The target is a carrier domain-containing protein from Streptomyces: MSAVQEKLTGLLVSQLGVPAAKIEPGITYKDLALDSLALIELTMLINRELGGALDDDVLQGETTIADTVELIESQGVRA

The starting binder is a nanobody (VHH): EVQLVESGGGVVQPGGSLRLSCAASGFRLRLYNMEWVRQAPGKGPEWVSSIDSDKGETLYADSVKGRFTISRDNSKNTLYLQMNSLRPEDTALYYCARGRPGTGYFYFGDYDYSSQGTLVTVSS

Modelled complex:
């Protein structure tokens, strides 16, 4: 598990109330029951806590945790 | 490493068709906005078409709308440009480019990697 994936998982659990048992790289945010407001909040957390630079409309219901990790890492973030 | 390798250029007659391909490696094509850009001899680059990440919404320059179709095949990690009803003014070097990661909007020229380009010549 990459450092980015580990920190993202932490944000999901601690800040958005996602059960840790549900988190796996291929799960979508829709399947984690995160709505559009929650995804805006997640985006803000990623940008603030991880140093990402994601626009507000990048994460969507069909986006997976693995997709998010790739996008963050492709911006040069190492965690 | 990130690579974009294009193919499919050549010489065609006016009214003809070509399909350009852009094979991506080192990243999953689906996650990035992608675009085709062309540069005619002696001119600056001209944005041709974009496909957004994930949902696959497409945009076209007015000069190609209705004649060109951008698409992608995520299983082959390849971007395409189908060019129909070609005209002599479509003659240019065509290249594909990857949009800066994490952007929700397409911005002309806001890309971090591009291919070298393939020449399309439309002449009778």
């Amino acid at each position: 598990m990459s450092a980015v994936q580990e920190k993202l998982t932490g944000l999901l659990v601690s800040q958005l109330g996602v059960p840790a048992a549900k988190i796996e790289p291929g799960i979508t945010y829709k399947d984690l029951a995160l709505d559009s407001l929650a995804l805006i909040e997640l985006t803000m957390l990623i940008n603030r806590e991880l140093g990402g630079a994601l626009d507000d409309d990048v994460l969507q219901g069909e986006t997976t945790i693995a997709d998010t990790v790739e996008l963050i890492e492709s911006q040069g973030v190492r965690a | 490493e990130v690579q974009l390798v294009e193919s499919g250029g050549g010489v065609v007659q006016p009214g003809g068709s070509l399909r350009l391909s852009c094979a991506a490696s080192g990243f999953r094509l689906r996650l990035y906005n992608m675009e085709w850009v062309r540069q005619a001899p002696g001119k600056g680059p001209e944005w041709v078409s974009s496909i957004d990440s994930d949902k696959g919404e497409t945009l076209y320059a007015d000069s190609v709308k209705g004649r060109f179709t951008i698409s992608r095949d995520n299983s082959k990690n390849t971007l395409y440009l189908q060019m129909n009803s070609l005209r002599p003014e479509d003659t240019a070097l065509y290249y594909c480019a990857r949009g800066r990661p994490g952007t929700g909007y397409f911005y002309f020229g806001d890309y971090d990697y591009s291919s070298q380009g393939t020449l399309v010549t439309v002449s009778s």

The site combines a loop stretch of the target, including Asp55, Asp57, Val58 and Gln60, with a helical face bearing Ala66, Asp67, Glu70, Leu71, Ser74 and Gln75. The nanobody's CDR1 lies against the helix, while CDR3 reaches from the helix end to the loop. Numbering runs sequentially along each chain and follows no antibody scheme. All structures and binding effects here are computed, not measured. Each candidate is made from the template, meaning the best design so far.

The first candidate changes Gly102 to Arg and Gly104 to Ala in CDR3, and next to the template it is predicted to bind worse. Both glycines hydrogen-bond through their backbones to target Asp55. Side chains might crowd or reshape this turn, but the variant has no reliable pose in which to check that. The template stays.

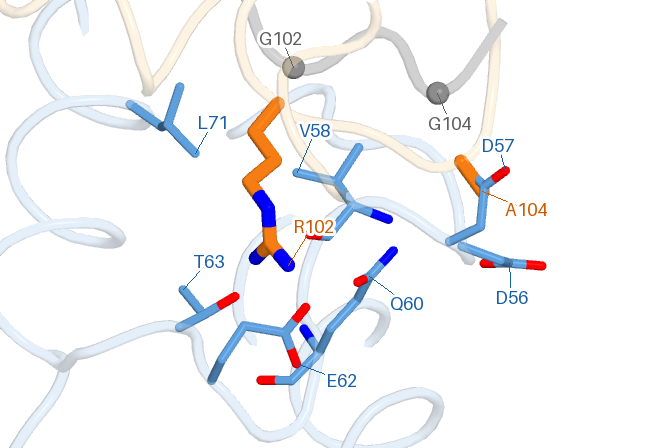
Gly102 to Arg and Gly104 to Ala are laid onto the template's pose, with old side chains gray, new ones orange and target residues, including Asp57, Val58 and Gln60, blue. In every panel, a dashed line is a polar contact in that particular model; a bond that most other predictions lack is treated as absent in the text.

Under Thr103 to Ile and Tyr105 to Lys, predicted affinity goes down. These CDR3 residues are peripheral: both graze target Asp55, and the threonine also brushes Val58. Such light contacts do not explain the loss, and the new side chains cannot be placed with confidence.

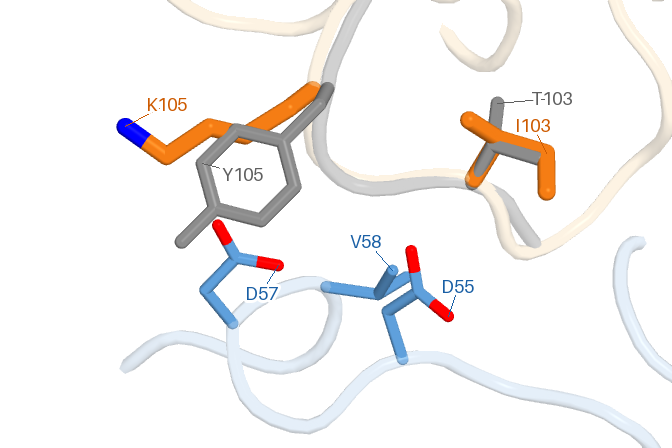
Thr103 to Ile and Tyr105 to Lys are shown beside target Asp55, Asp57 and Val58.

With Phe27 to Asp and Gly102 to Met in place, the target is expected to be engaged less well than by the template. Phe27, in CDR1, only skims target Glu70, whereas Gly102 pairs backbone to backbone with target Asp55. The variant's pose is uncertain, so repulsion near the glutamate and crowding in CDR3 both remain possible.

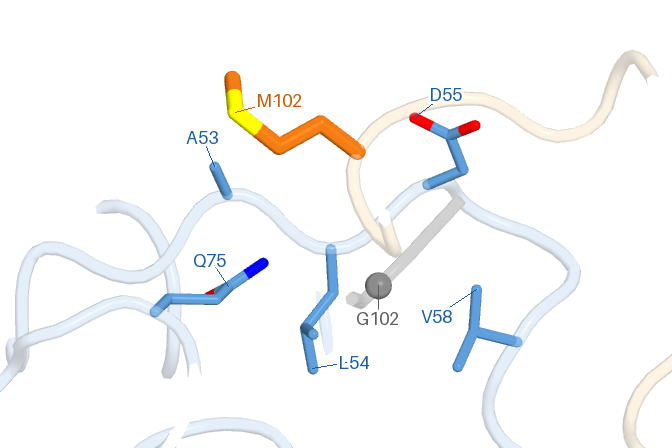
Gly102 to Met is overlaid on the template's pose near target Leu54, Asp55, Val58 and Gln75.

The candidate carrying Tyr32 to Gln and Pro101 to Ile is modelled as a poorer binder than the template. Tyr32 hydrogen-bonds to target Glu70 and rests against Ser74. The binder's Pro101 sits on target Ser74 and Gln75, with a backbone hydrogen bond to the latter. No dependable pose emerges, but replacing both rings plausibly loosens the fit at the helix end.

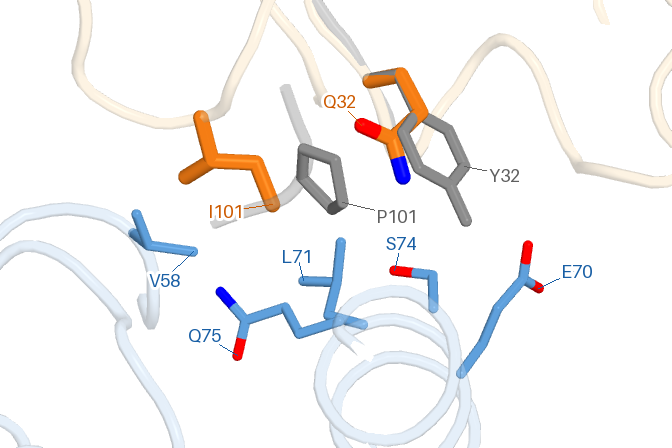
Tyr32 to Gln and Pro101 to Ile appear on the template's pose with target Glu70, Leu71, Ser74 and Gln75.

Changing Leu31 to Asp and Thr103 to His lowers computed affinity. Leu31 lies against target Asp67 and Glu70, so an aspartate there would put a third carboxylate beside two others. That is a likely cost, although the variant's geometry is unresolved and the histidine, near the target loop, could contribute.

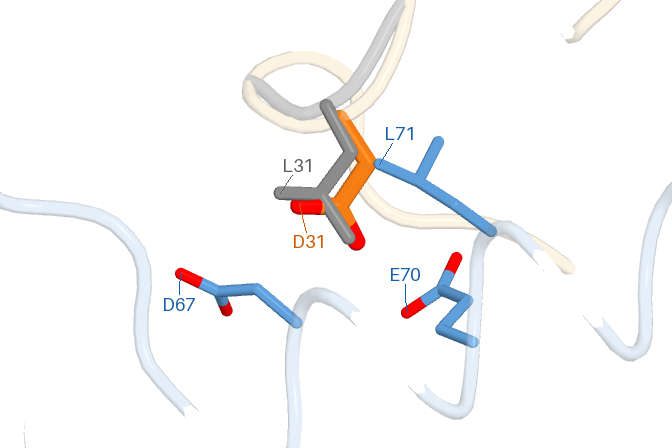
Leu31 to Asp is laid onto the template's pose beside target Asp67, Glu70 and Leu71.

With Arg30 to Tyr and Tyr105 to Lys, predicted engagement is weaker than the template's. Arg30 forms a salt bridge with target Asp67, which a neutral tyrosine cannot reproduce. That looks more consequential than altering Tyr105's glancing contact with target Asp55, but there is no trustworthy new pose, and the two effects are not separated.

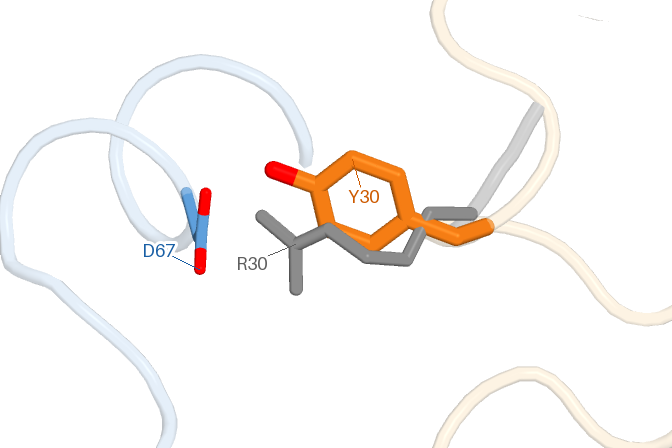
Arg30 to Tyr is superimposed on the template's pose next to target Asp67.

Next to the template, the variant with Leu31 to Ile and Asp54 to Asn is predicted to bind worse. Isoleucine branches closer to the backbone and may fit less comfortably against target Asp67 and Glu70. The binder's Asp54, in CDR2, only brushes target Gln60 and Thr63. Neither replacement is placed reliably, so the cause stays open.

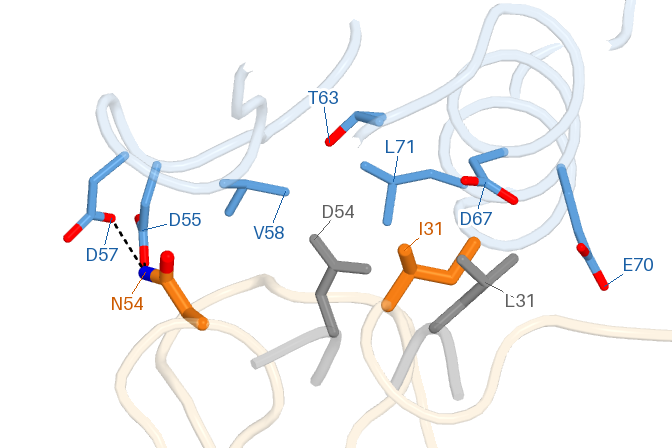
Leu31 to Ile and Asp54 to Asn are shown with target residues including Asp57, Thr63, Asp67 and Glu70.

Under Arg28 to Met and Tyr32 to Lys, modelled affinity falls. Arg28 makes salt bridges to both target Asp67 and Glu70, and also lies against the glutamate and hydrogen-bonds to it through the backbone. Methionine cannot form those bridges, and lysine lacks the ring that Tyr32 sets against target Ser74. The new contacts are uncertain, but moving the positive charge along CDR1 this way apparently does not compensate.

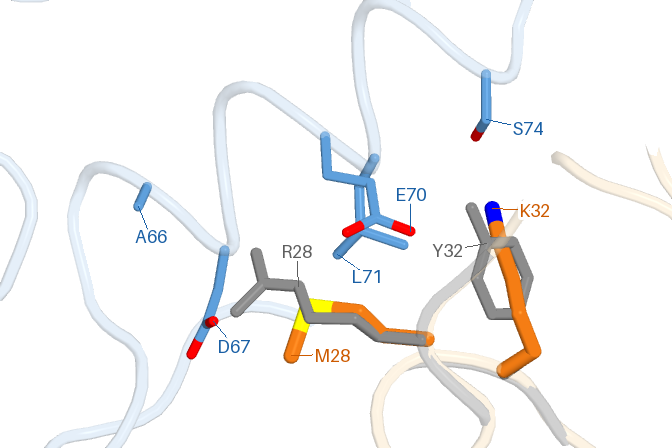
Arg28 to Met and Tyr32 to Lys are overlaid on the template's pose near target Asp67, Glu70 and Ser74.

With Lys55 to Gln and Pro101 to Asn in place, the target is expected to be held less well. The binder's Lys55 scarcely reaches target Gln60, while Pro101 is seated on target Ser74 and Gln75. Losing the proline's rigidity could matter, as could losing a positive charge near an acidic surface, and the model offers no firm pose to decide between them.

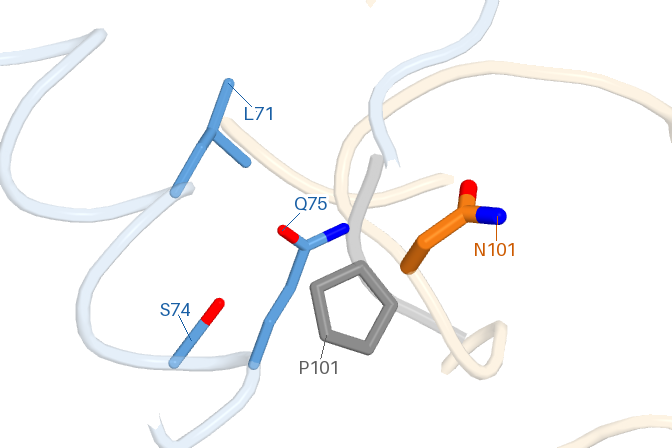
Pro101 to Asn appears on the template's pose beside target Leu71, Ser74 and Gln75.

The candidate with Arg30 to Ser and Gly102 to Ala is computed to bind more weakly than the template. Serine gives up the salt bridge to target Asp67, and alanine adds a methyl group where the binder's backbone meets that of target Asp55. Either could hurt, and how this variant docks is unclear.

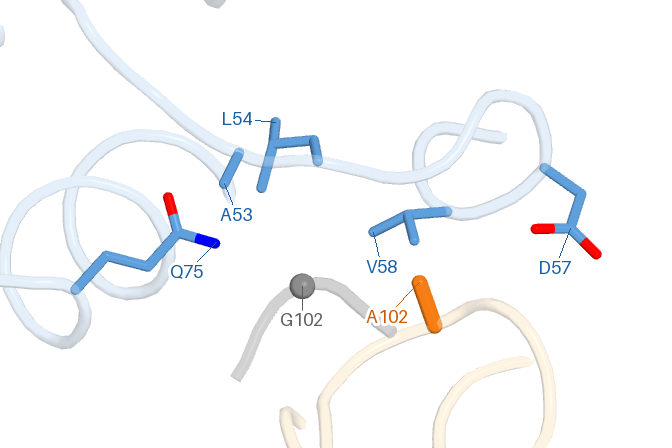
Gly102 to Ala is laid onto the template's pose near target Ala53, Leu54, Val58 and Gln75.

Predicted affinity drops under Arg28 to Ala and Pro101 to Glu. Alanine removes the side chain that bridges target Asp67 and Glu70, and glutamate replaces a compact ring on target Ser74 and Gln75. No convincing pose results, but both mutations make the binder more negative, which probably suits this site poorly.

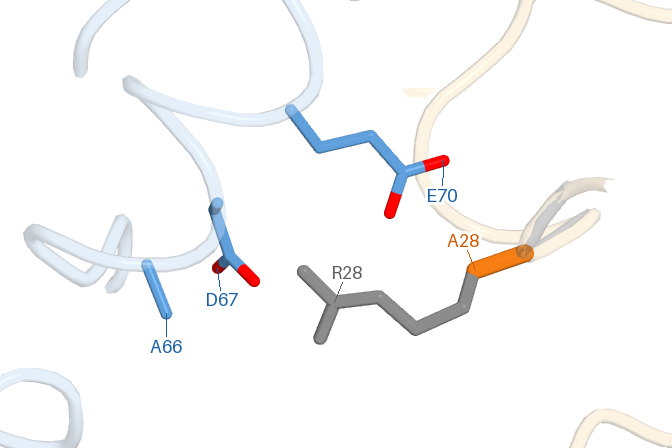
Arg28 to Ala is superimposed on the template's pose with target Ala66, Asp67 and Glu70.

With Tyr32 to Phe and Lys55 to Thr, modelled engagement is poorer than the template's. Phenylalanine keeps the ring but lacks the hydroxyl for a hydrogen bond to target Glu70. Since the binder's Lys55 only grazes target Gln60, the hydroxyl is a tempting explanation, though a paired change without a settled pose cannot establish it. The template is still the starting design.

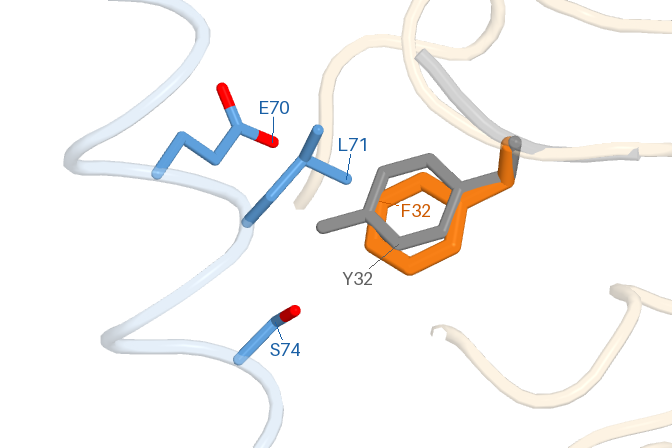
Tyr32 to Phe is overlaid on the template's pose beside target Glu70, Leu71 and Ser74.

Next to the template, the variant with Gly104 to Ser and Tyr105 to Lys is predicted to bind better. Ser104 keeps the backbone hydrogen bond to target Asp55 and adds side-chain hydrogen bonds to both Asp55 and Asp57. A small hydroxyl is a natural partner for carboxylates at such close range. The binder's Lys105, like the tyrosine before it, only skims target Asp55.

The new bonds point to the serine, particularly as Lys105 also appears in two poorer candidates, but neither mutation is tested alone. Both pass into the new template.

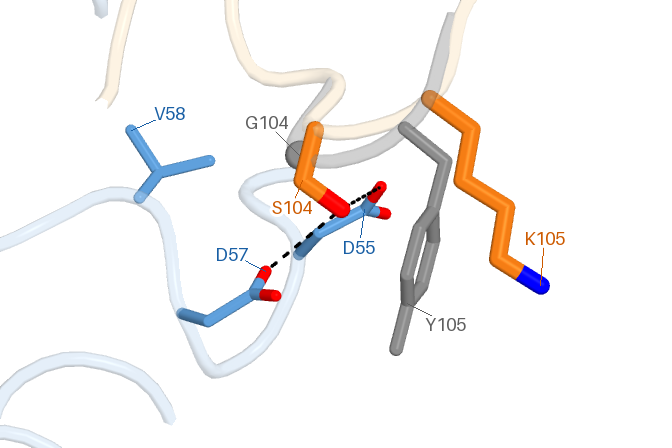
Gly104 to Ser and Tyr105 to Lys are shown beside target Asp55, Asp57 and Val58.

Under Gly102 to Gln and Ser104 to Asn, computed affinity falls sharply. In the template both positions bond to target Asp55, and Ser104 also reaches target Asp57. Amides can donate hydrogen bonds too, so the trouble may be their bulk or a change in the turn's shape, although the variant cannot be positioned reliably. Neither mutation is kept.

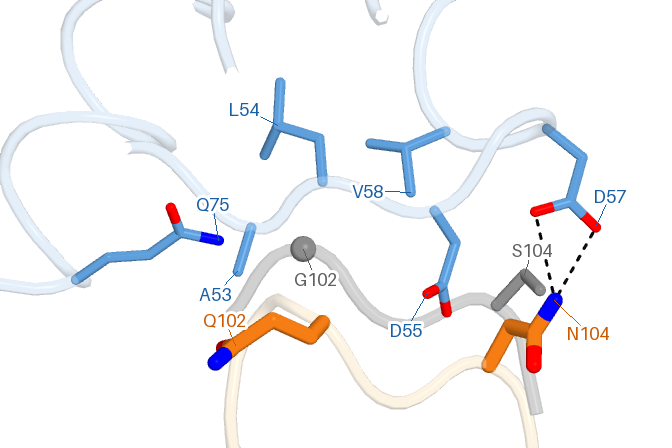
Gly102 to Gln and Ser104 to Asn appear with target residues including Asp55, Asp57, Val58 and Gln75.

With Arg30 to Tyr and Asp54 to Gly in place, the target is predicted to be engaged far less well than by the template. The tyrosine again forfeits the salt bridge to target Asp67. The binder's Asp54 has only a marginal contact with target Gln60, but glycine could make CDR2 more mobile. Both readings are inferences, as the new pose is uncertain, and the template stands.

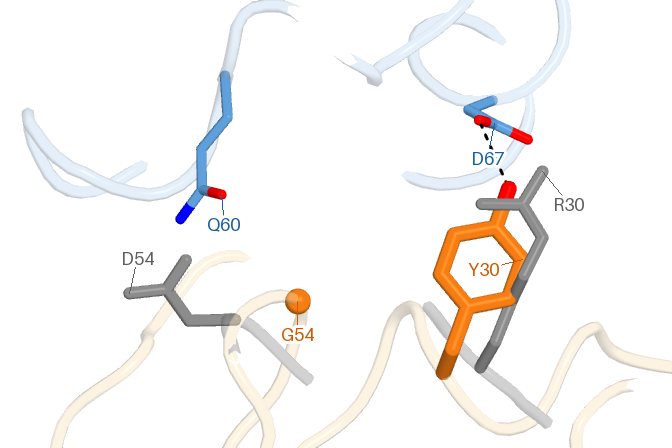
Arg30 to Tyr and Asp54 to Gly are shown with target Gln60 and Asp67.

The candidate carrying Asp54 to Arg and Glu57 to Gln, both in CDR2, is modelled as a better binder than the template. Where the aspartate merely brushes target Gln60, Arg54 forms a salt bridge with target Asp57. A long, positive side chain thus replaces a short, negative one facing an acidic loop.

The binder's position 57 makes no lasting target contact as either residue. The bridge is the likelier source of the gain, though removing the glutamate's charge could act at a distance. Both mutations are carried forward.

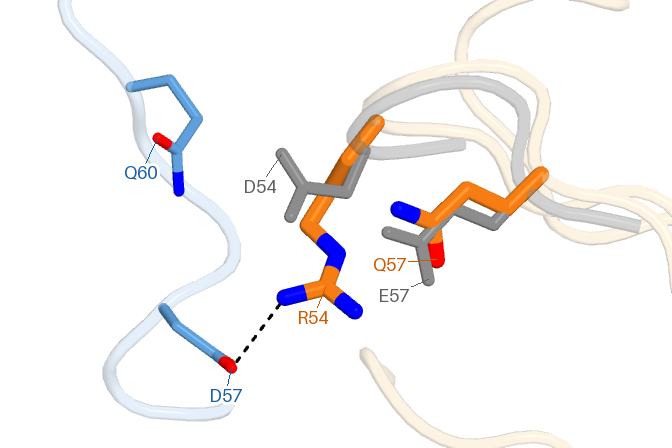
Asp54 to Arg and Glu57 to Gln appear with target Asp57 and Gln60.

Under Gln57 to Glu and Phe108 to Pro, predicted affinity goes up. The first mutation restores the binder's original glutamate, and the second lies in CDR3. Neither position touches the target consistently, before or after, so the contacts do not explain the gain. Proline might restrain CDR3 in a useful shape, but that is conjecture. This candidate becomes the template.

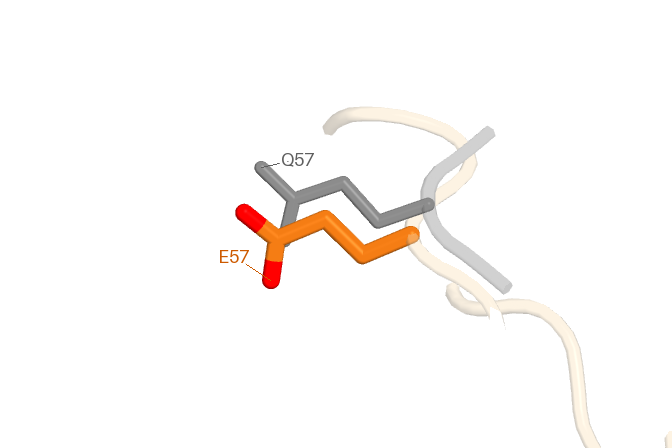
Gln57 to Glu is shown with no target residue close enough to be drawn.

With Arg54 to Asn and Gly102 to Arg, the target is expected to be engaged far more weakly than by the template. Arg54 both lies against target Asp57 and forms a salt bridge with it, and asparagine has neither the same reach nor the charge. The new arginine replaces the glycine whose backbone pairs with target Asp55. No reliable pose is available to apportion the loss, and both mutations are dropped.

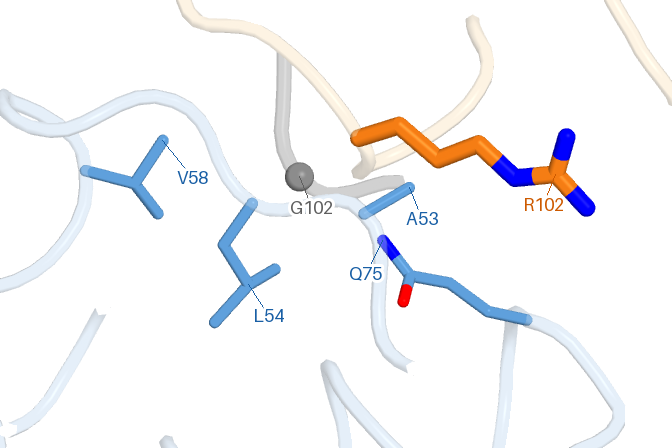
Gly102 to Arg is shown near target Ala53, Leu54, Val58 and Gln75.

The best design in the series differs from the start by Asp54 to Arg, Gly104 to Ser, Tyr105 to Lys and Phe108 to Pro. It is predicted to bind far better than the start, with moderate confidence in the modelled interface. Its sequence is: EVQLVESGGGVVQPGGSLRLSCAASGFRLRLYNMEWVRQAPGKGPEWVSSIDSRKGETLYADSVKGRFTISRDNSKNTLYLQMNSLRPEDTALYYCARGRPGTSKFYPGDYDYSSQGTLVTVSS

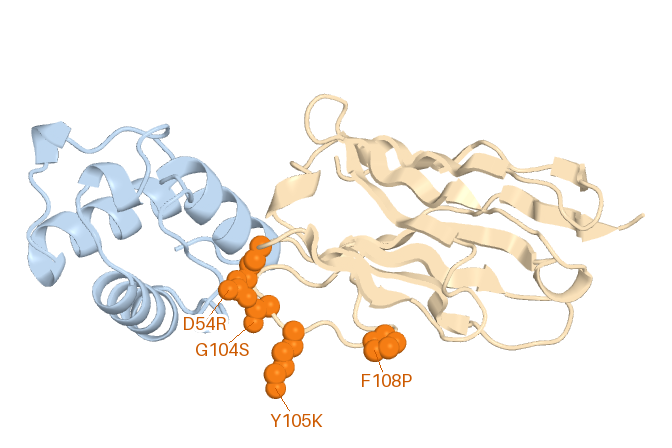
The whole final complex has the target in pale blue and the binder in pale orange, with side chains that differ from the start as orange spheres.

The predictions favor a binder that meets the target's two acidic patches with positive charges and hydrogen-bond donors. At the helix, that means binder Arg28 bridging target Asp67 and Glu70, with binder Arg30 adding a second bridge to Asp67. Shape appears to matter alongside charge: Leu31 supplies a nonpolar side chain against target Asp67, Glu70 and Leu71, Tyr32 offers a ring and a hydroxyl to target Glu70 and Ser74, and Pro101 fits against target Ser74 and Gln75.

At the loop, the models prefer glycine at binder position 102 for the backbone pairing with target Asp55, a small hydroxyl at 104 for target Asp55 and Asp57, and an arginine at 54 that reaches target Asp57. The binder's Lys105 and Pro108 belong to the best design but have no clear role in its contacts.

The predictions argue against adding a side chain at binder position 102, enlarging Ser104, removing the interface arginines, replacing Tyr32, or putting acids in place of Leu31 or Pro101. Because every candidate changes two residues, these preferences are inferred from pairs of mutations and their modelled contacts.